# Tuning a nanobody against the Thoeris protein ThsB

The target is the Thoeris protein ThsB TIR-like domain-containing protein from Flavobacterium, possibly just one domain of it: MNIFVSYTTRNNEVTKNSLINFSNKINSFGKIFVDLIDNNSVDKQARIINELETTHLLILIKSQSTLNSDWVKFELDCAEKLNIPVIEFDITEIDALSQKEIEIKINTYCK

The starting binder is a 113-residue nanobody (VHH): DVQLQASGGGSVQAGGSLRLSCVASQNIFDFVYMGWYRQVPGSQRERVALISDSFTNYAGSVEGRFTISRDNAKNSIYLQMNNLKPEDSAVYYCRALASRPYWGQGTQVTVSS

The site is mostly helical. On the target it takes in Gln45, Ala46, Ile49, Asn50 and Glu53 along one stretch, Asp70, Trp71, Phe74, Cys78, Lys81 and Leu82 along another, and Asp43 in a loop. Numbering is sequential along each chain, with no antibody scheme applied.

Every structure here, and every call on whether binding rises, falls or holds, comes from computation rather than measurement. The starting nanobody has no reliably modelled position on the target. Each trial makes replacements in the best design so far and is compared with it.

## The CDR1 and CDR3 loops

Trial 1 combines Y33R in CDR1 with A98Y in CDR3, and the complex is predicted to hold together less tightly than with the starting design. One replacement adds positive charge and the other a bulky ring. Neither design docks convincingly, so contacts cannot explain the decline.

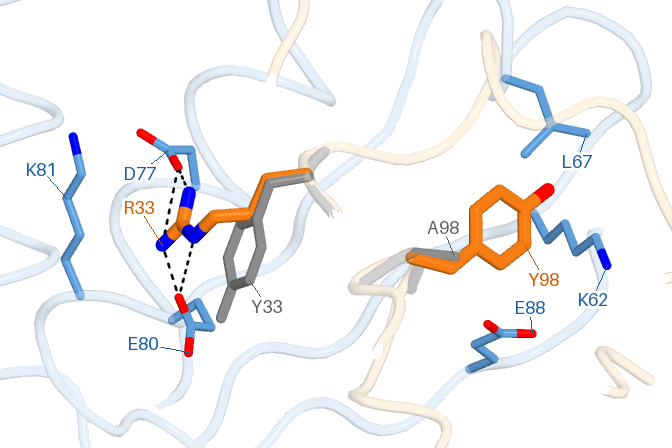
Y33R and A98Y near target Asp77, Glu80 and Lys81, with the old binder laid onto the new pose, old side chains gray, new ones orange and target residues blue. Here and below, any dashes link polar atoms that lie close in one sampled model; the description keeps to bonds found in a majority of the models.

If Y33H is introduced alone, in trial 2, the predicted verdict for binding is impairment. Histidine offers a smaller, more polar ring than tyrosine, but the binder's placement is still too uncertain to say why that matters.

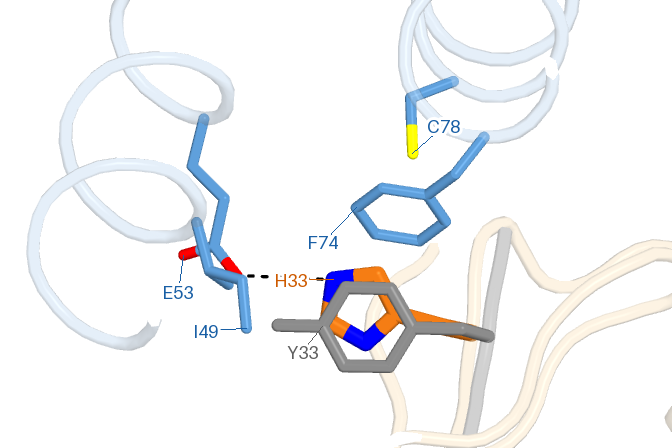
Y33H with target Ile49, Glu53, Phe74 and Cys78.

For the binder carrying L97H in CDR3, trial 3, the modelled association is disfavored relative to the starting design. A hydrophobic side chain becomes a polar ring, again without a dependable structure to interpret.

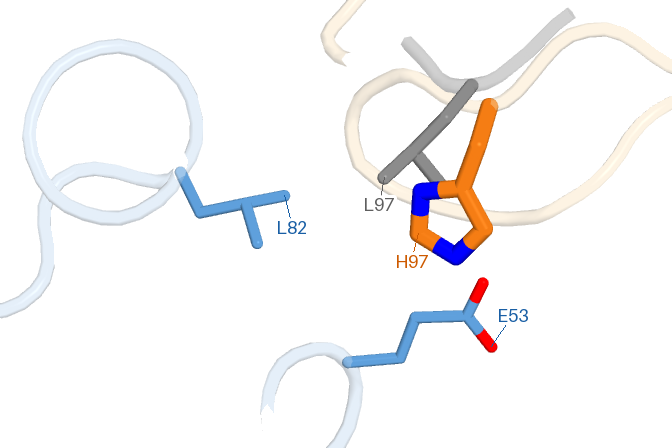
L97H with target Glu53 and Leu82.

In trial 4, the L97F variant is predicted to bind more tightly and becomes the best design so far. The nanobody now takes up a defined position, with its Phe97 resting against target Glu53 and Leu82. Since histidine does not achieve this, a ring alone seems insufficient. A broad nonpolar face probably suits Leu82 and the carbon stem of Glu53.

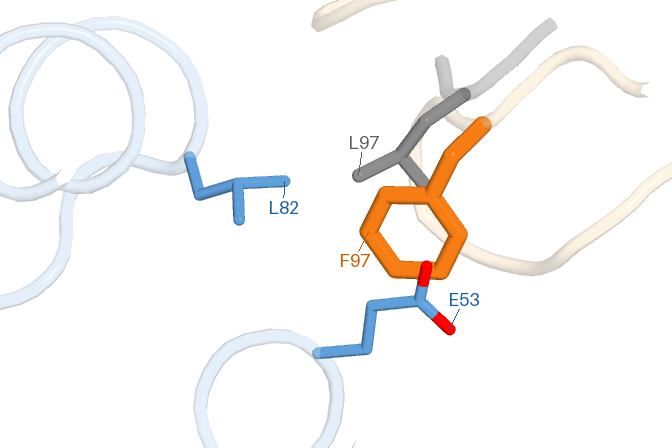
L97F with target Glu53 and Leu82.

## The loops along the target's helices

Introducing N57L in CDR2, in trial 5, brings a large predicted impairment. The binder's Asn57 hydrogen-bonds to target Gln45, whereas the leucine variant has no clear docking position. Leucine is similar in size but cannot form that bond, which suggests the amide matters.

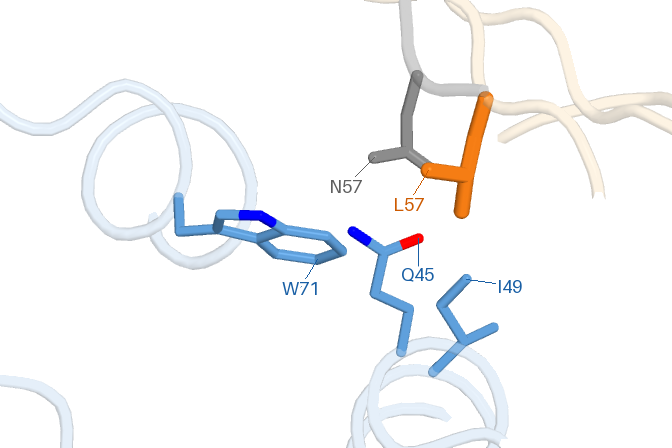
N57L with target Gln45, Ile49 and Trp71.

With V32S in CDR1, trial 6, the computed association is strongly disfavored relative to the best design so far. The binder's Val32 nestles against target Cys78 and Leu82, and with serine the placement becomes unreliable. A small hydroxyl is likely a poor cover for this greasy patch.

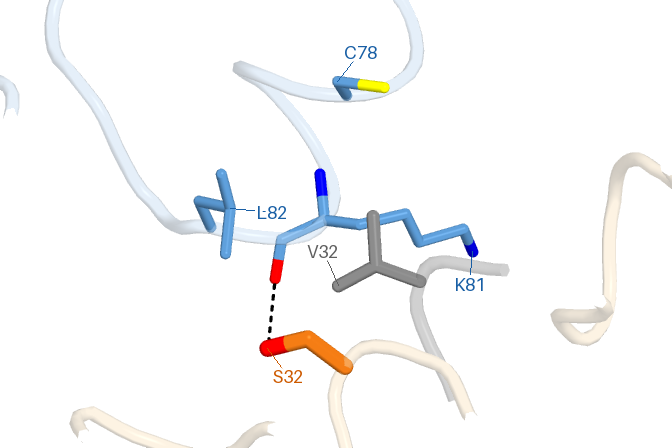
V32S with target Cys78, Lys81 and Leu82.

Trial 7 pairs Y33Q with R95H in CDR3, and the variant is expected to bind far less tightly. Before the change, binder Tyr33 lies against target Ile49, Glu53 and Phe74 and hydrogen-bonds to Glu53, while binder Arg95 forms a salt bridge with that same glutamate. Afterwards no arrangement is convincing. Losing the ring, the long positive side chain or both could be responsible.

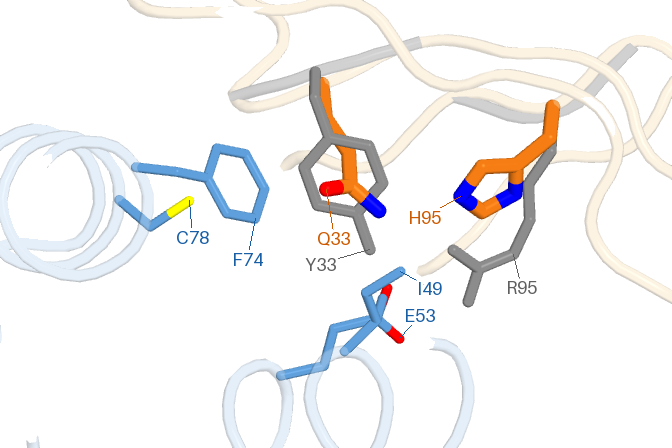
Y33Q and R95H near target Ile49, Glu53 and Phe74, with the variant laid onto the earlier design's pose.

If V32L and F97L go in together, in trial 8, predicted binding falls sharply. Binder Val32 and Phe97 both touch target Leu82, and the variant loses its defined position. Undoing the gain of trial 4 could account for this, so little can be concluded about leucine at position 32.

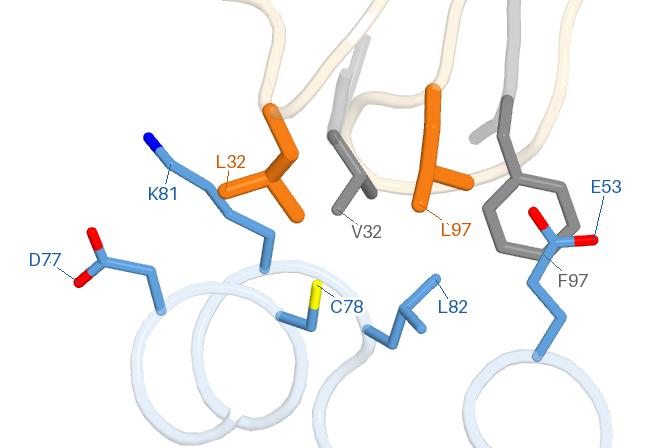
V32L and F97L with target Glu53, Cys78 and Leu82.

For the binder carrying D53L in CDR2, trial 9, the modelled association is much less favorable. The binder's Asp53 makes a salt bridge with target Lys81. Leucine cannot pair with that charge, a plausible reason why the variant no longer docks clearly.

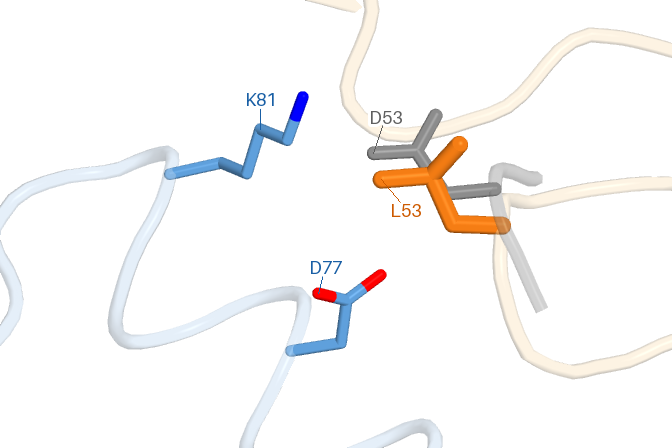
D53L with target Asp77 and Lys81.

Trial 10 joins Y33N to F55Y in CDR2, and the complex is predicted to be far weaker. Binder Tyr33 gives up its ring beside target Phe74, while binder Phe55, which sits against target Asp70, Trp71 and Phe74, acquires a hydroxyl. The new placement is uncertain, and either replacement might disturb this aromatic cluster. The best design so far still carries only L97F.

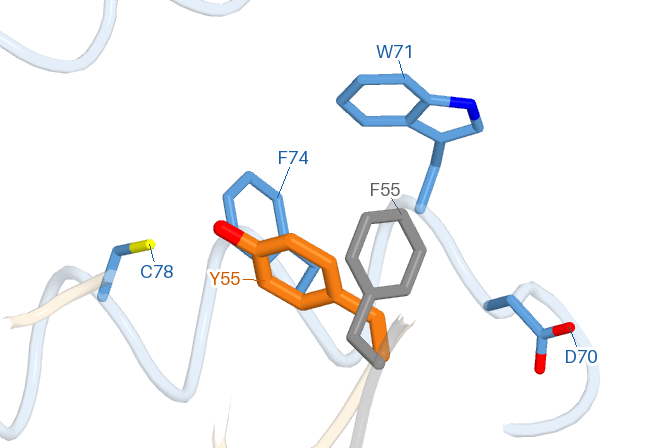
F55Y near target Asp70, Trp71 and Phe74, with the variant laid onto the earlier design's pose.

## Around the target's Ile49, Phe74 and Leu82

If Y33H is introduced with L50V in CDR2, in trial 11, the predicted verdict is improvement, and both are carried forward. Binder His33 keeps the hydrogen bond to target Glu53 and the contact with Phe74, though it no longer reaches Ile49. Binder Val50 covers Ile49, as leucine did. Elsewhere, the binder's framework Arg47 gains contact with target Ala46, and its Asn57 with target Trp71.

Two smaller side chains may let the surfaces settle closer together. Y33H was unfavorable in trial 2, without Phe97 or Val50, so context may matter and neither replacement can take the credit alone.

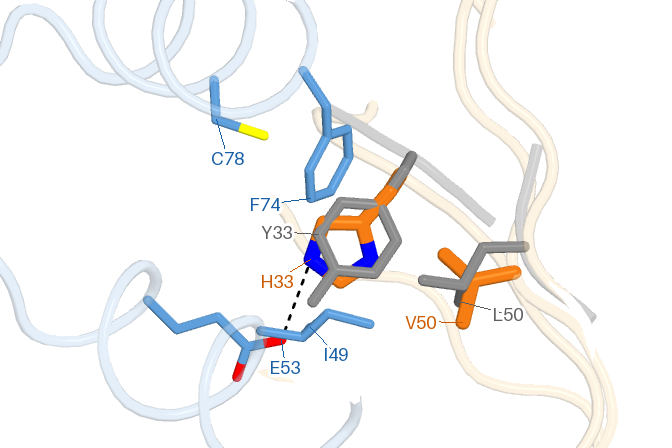
Y33H and L50V with target Ile49, Glu53 and Phe74.

With V32L and F55M, trial 12, the computed association is heavily disfavored relative to the new best design so far. The binder's valine beside target Cys78 and Leu82 grows, and its ring beside target Trp71 and Phe74 becomes a flexible chain. No reliable docking remains. Both new residues are hydrophobic, so shape probably matters at one or both positions.

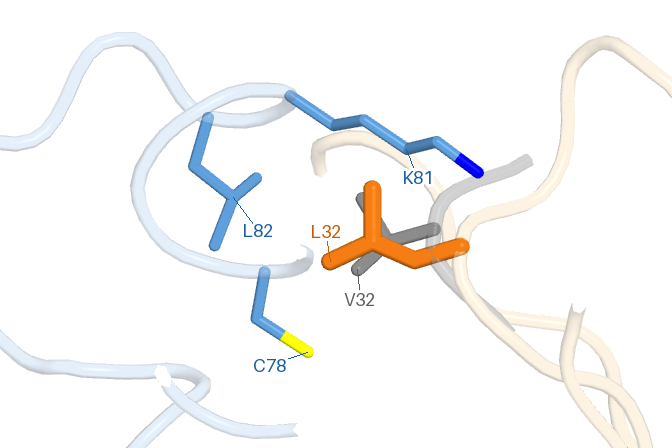
V32L with target Cys78, Lys81 and Leu82.

The variant in trial 13, with F55V and F97Y, is predicted to bind much less tightly. Binder Val55 still meets target Asp70 and Phe74 but falls short of Trp71. Binder Tyr97 keeps phenylalanine's contacts and adds a hydrogen bond to the backbone of target Glu53. The lost tryptophan contact is a reasonable suspect, though the replacements are not tested separately.

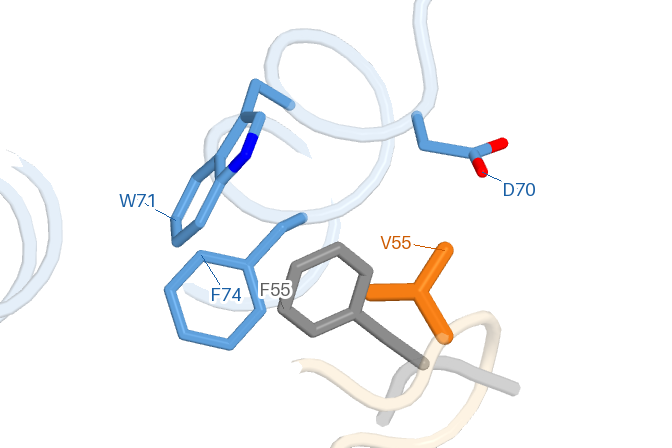
F55V with target Asp70, Trp71 and Phe74.

Introducing V32M with S54K in CDR2, in trial 14, causes a large drop in predicted binding. Binder Met32 retains target Cys78 and Leu82 and extends to Leu52 and Glu53. Binder Lys54 lies against target Asp77, which serine only grazed. The added contacts do not explain the result, although ordering long, flexible side chains can be costly.

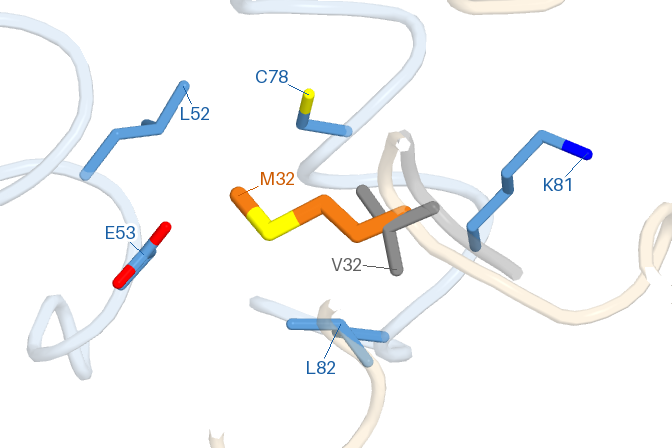
V32M with target Leu52, Glu53, Cys78 and Leu82.

## The charged contacts and the aromatic patch

For the binder carrying F29G in CDR1 and R95A, trial 15, the modelled association is strongly disfavored. Binder Phe29 merely brushes target Lys81, whereas Arg95 supplies the salt bridge to target Glu53. The variant has no trustworthy placement. The missing charge is the likelier cause, echoing trial 7, but glycine could also loosen the loop.

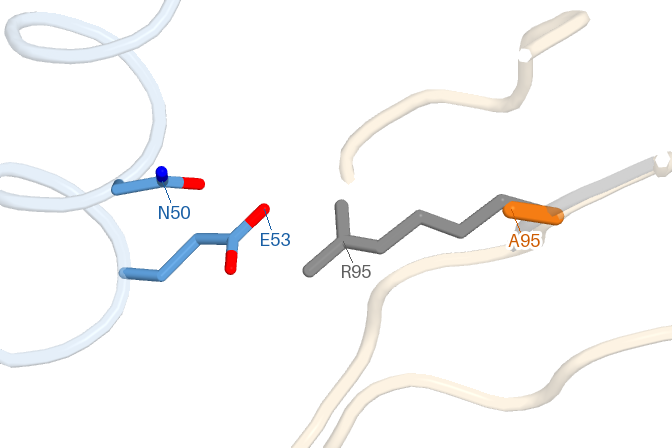
R95A near target Asn50 and Glu53, with the variant laid onto the earlier design's pose.

Trial 16 makes F55I alone, and the complex is predicted to be less tight than with the best design so far. Binder Ile55 touches the same target residues as phenylalanine: Asp70, Trp71 and Phe74. With the partners unchanged, the inference is that a flat ring fits these aromatic neighbors better than a branched chain does.

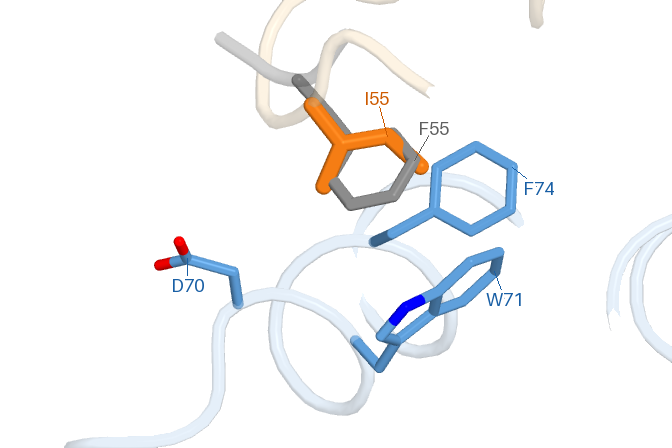
F55I with target Asp70, Trp71 and Phe74.

If D53Y and F97Y are introduced, in trial 17, the computed verdict is severe impairment. Binder Tyr53 leans on target Lys81 but loses the salt bridge. Binder Tyr97 again hydrogen-bonds to the backbone of target Glu53 while touching Glu53 and Leu82. The loss of charge pairing fits trial 9, though Tyr97 may share responsibility, having now appeared in two much weaker predicted complexes.

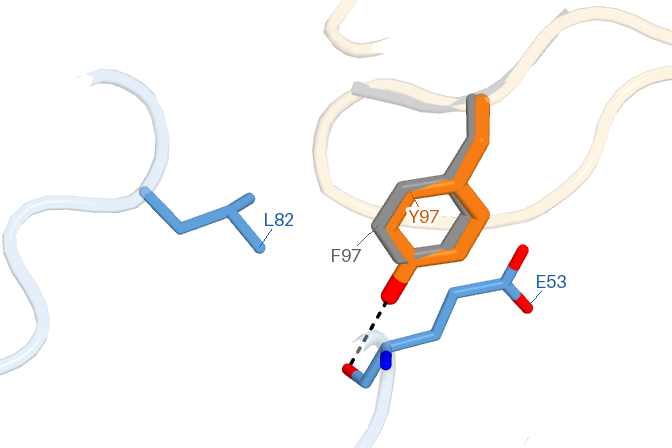
F97Y with target Glu53 and Leu82.

With F29S and S52A in CDR2, trial 18, the predicted association is favored over the best design so far, and both replacements stay. Binder Ser29 only skims target Lys81, as phenylalanine did, and binder Ala52 takes over serine's contact with target Phe74. The contacts offer no direct explanation. A methyl group may suit that ring better than a hydroxyl, or shedding a little-used hydrophobic side chain may help.

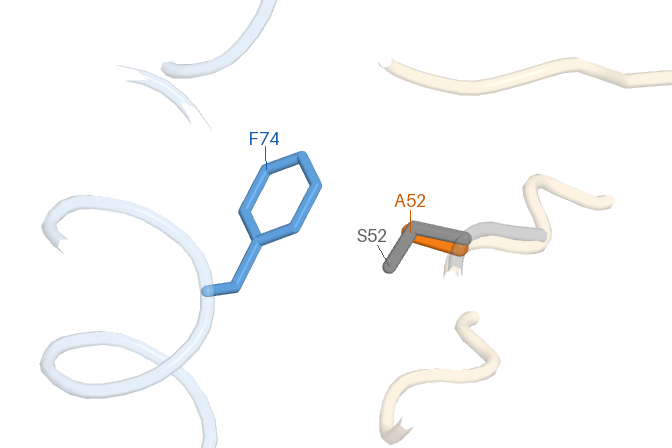
S52A with target Phe74.

## The resulting interface

The overall best design carries F29S, Y33H, L50V, S52A and L97F. It is predicted to bind far better than the start, with moderate confidence in the modelled interface.

Its sequence is: DVQLQASGGGSVQAGGSLRLSCVASQNISDFVHMGWYRQVPGSQRERVAVIADSFTNYAGSVEGRFTISRDNAKNSIYLQMNNLKPEDSAVYYCRAFASRPYWGQGTQVTVSS

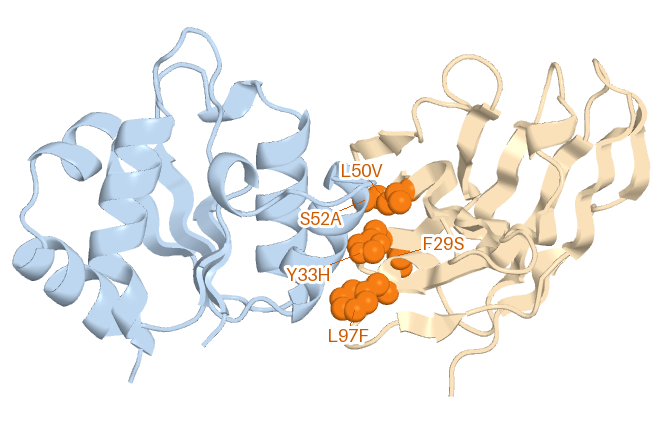
The whole final complex, with the target pale blue, the binder pale orange and side chains that differ from the start as orange spheres.

## What this target wants

The predictions favor compact hydrophobic contacts framed by two phenylalanines. Binder Phe97 and Val32 cover the patch around target Leu82, while binder Phe55 meets target Trp71 and Phe74. Between them, the favored combination is binder His33 and Ala52 against target Phe74, and Val50 against target Ile49, although these arrived in paired replacements.

They also favor matching the target's polar groups. Target Glu53 takes a positive charge from binder Arg95 and a hydrogen bond from His33. Target Lys81 pairs with the negative binder Asp53, and target Gln45 with the amide of binder Asn57. The binder's Arg47, never varied, adds a salt bridge to target Asp43 and a hydrogen bond to Gln45.

On the binder, the clearest things to avoid are leucine at 53 or 57, serine at 32, histidine at 97 and isoleucine at 55. Enlarging Val32, replacing Arg95 and putting tyrosine at 97 also look unfavorable, but only paired replacements support those warnings. In these models, shape and charge pairing appear to be better guides than simply touching more of the target.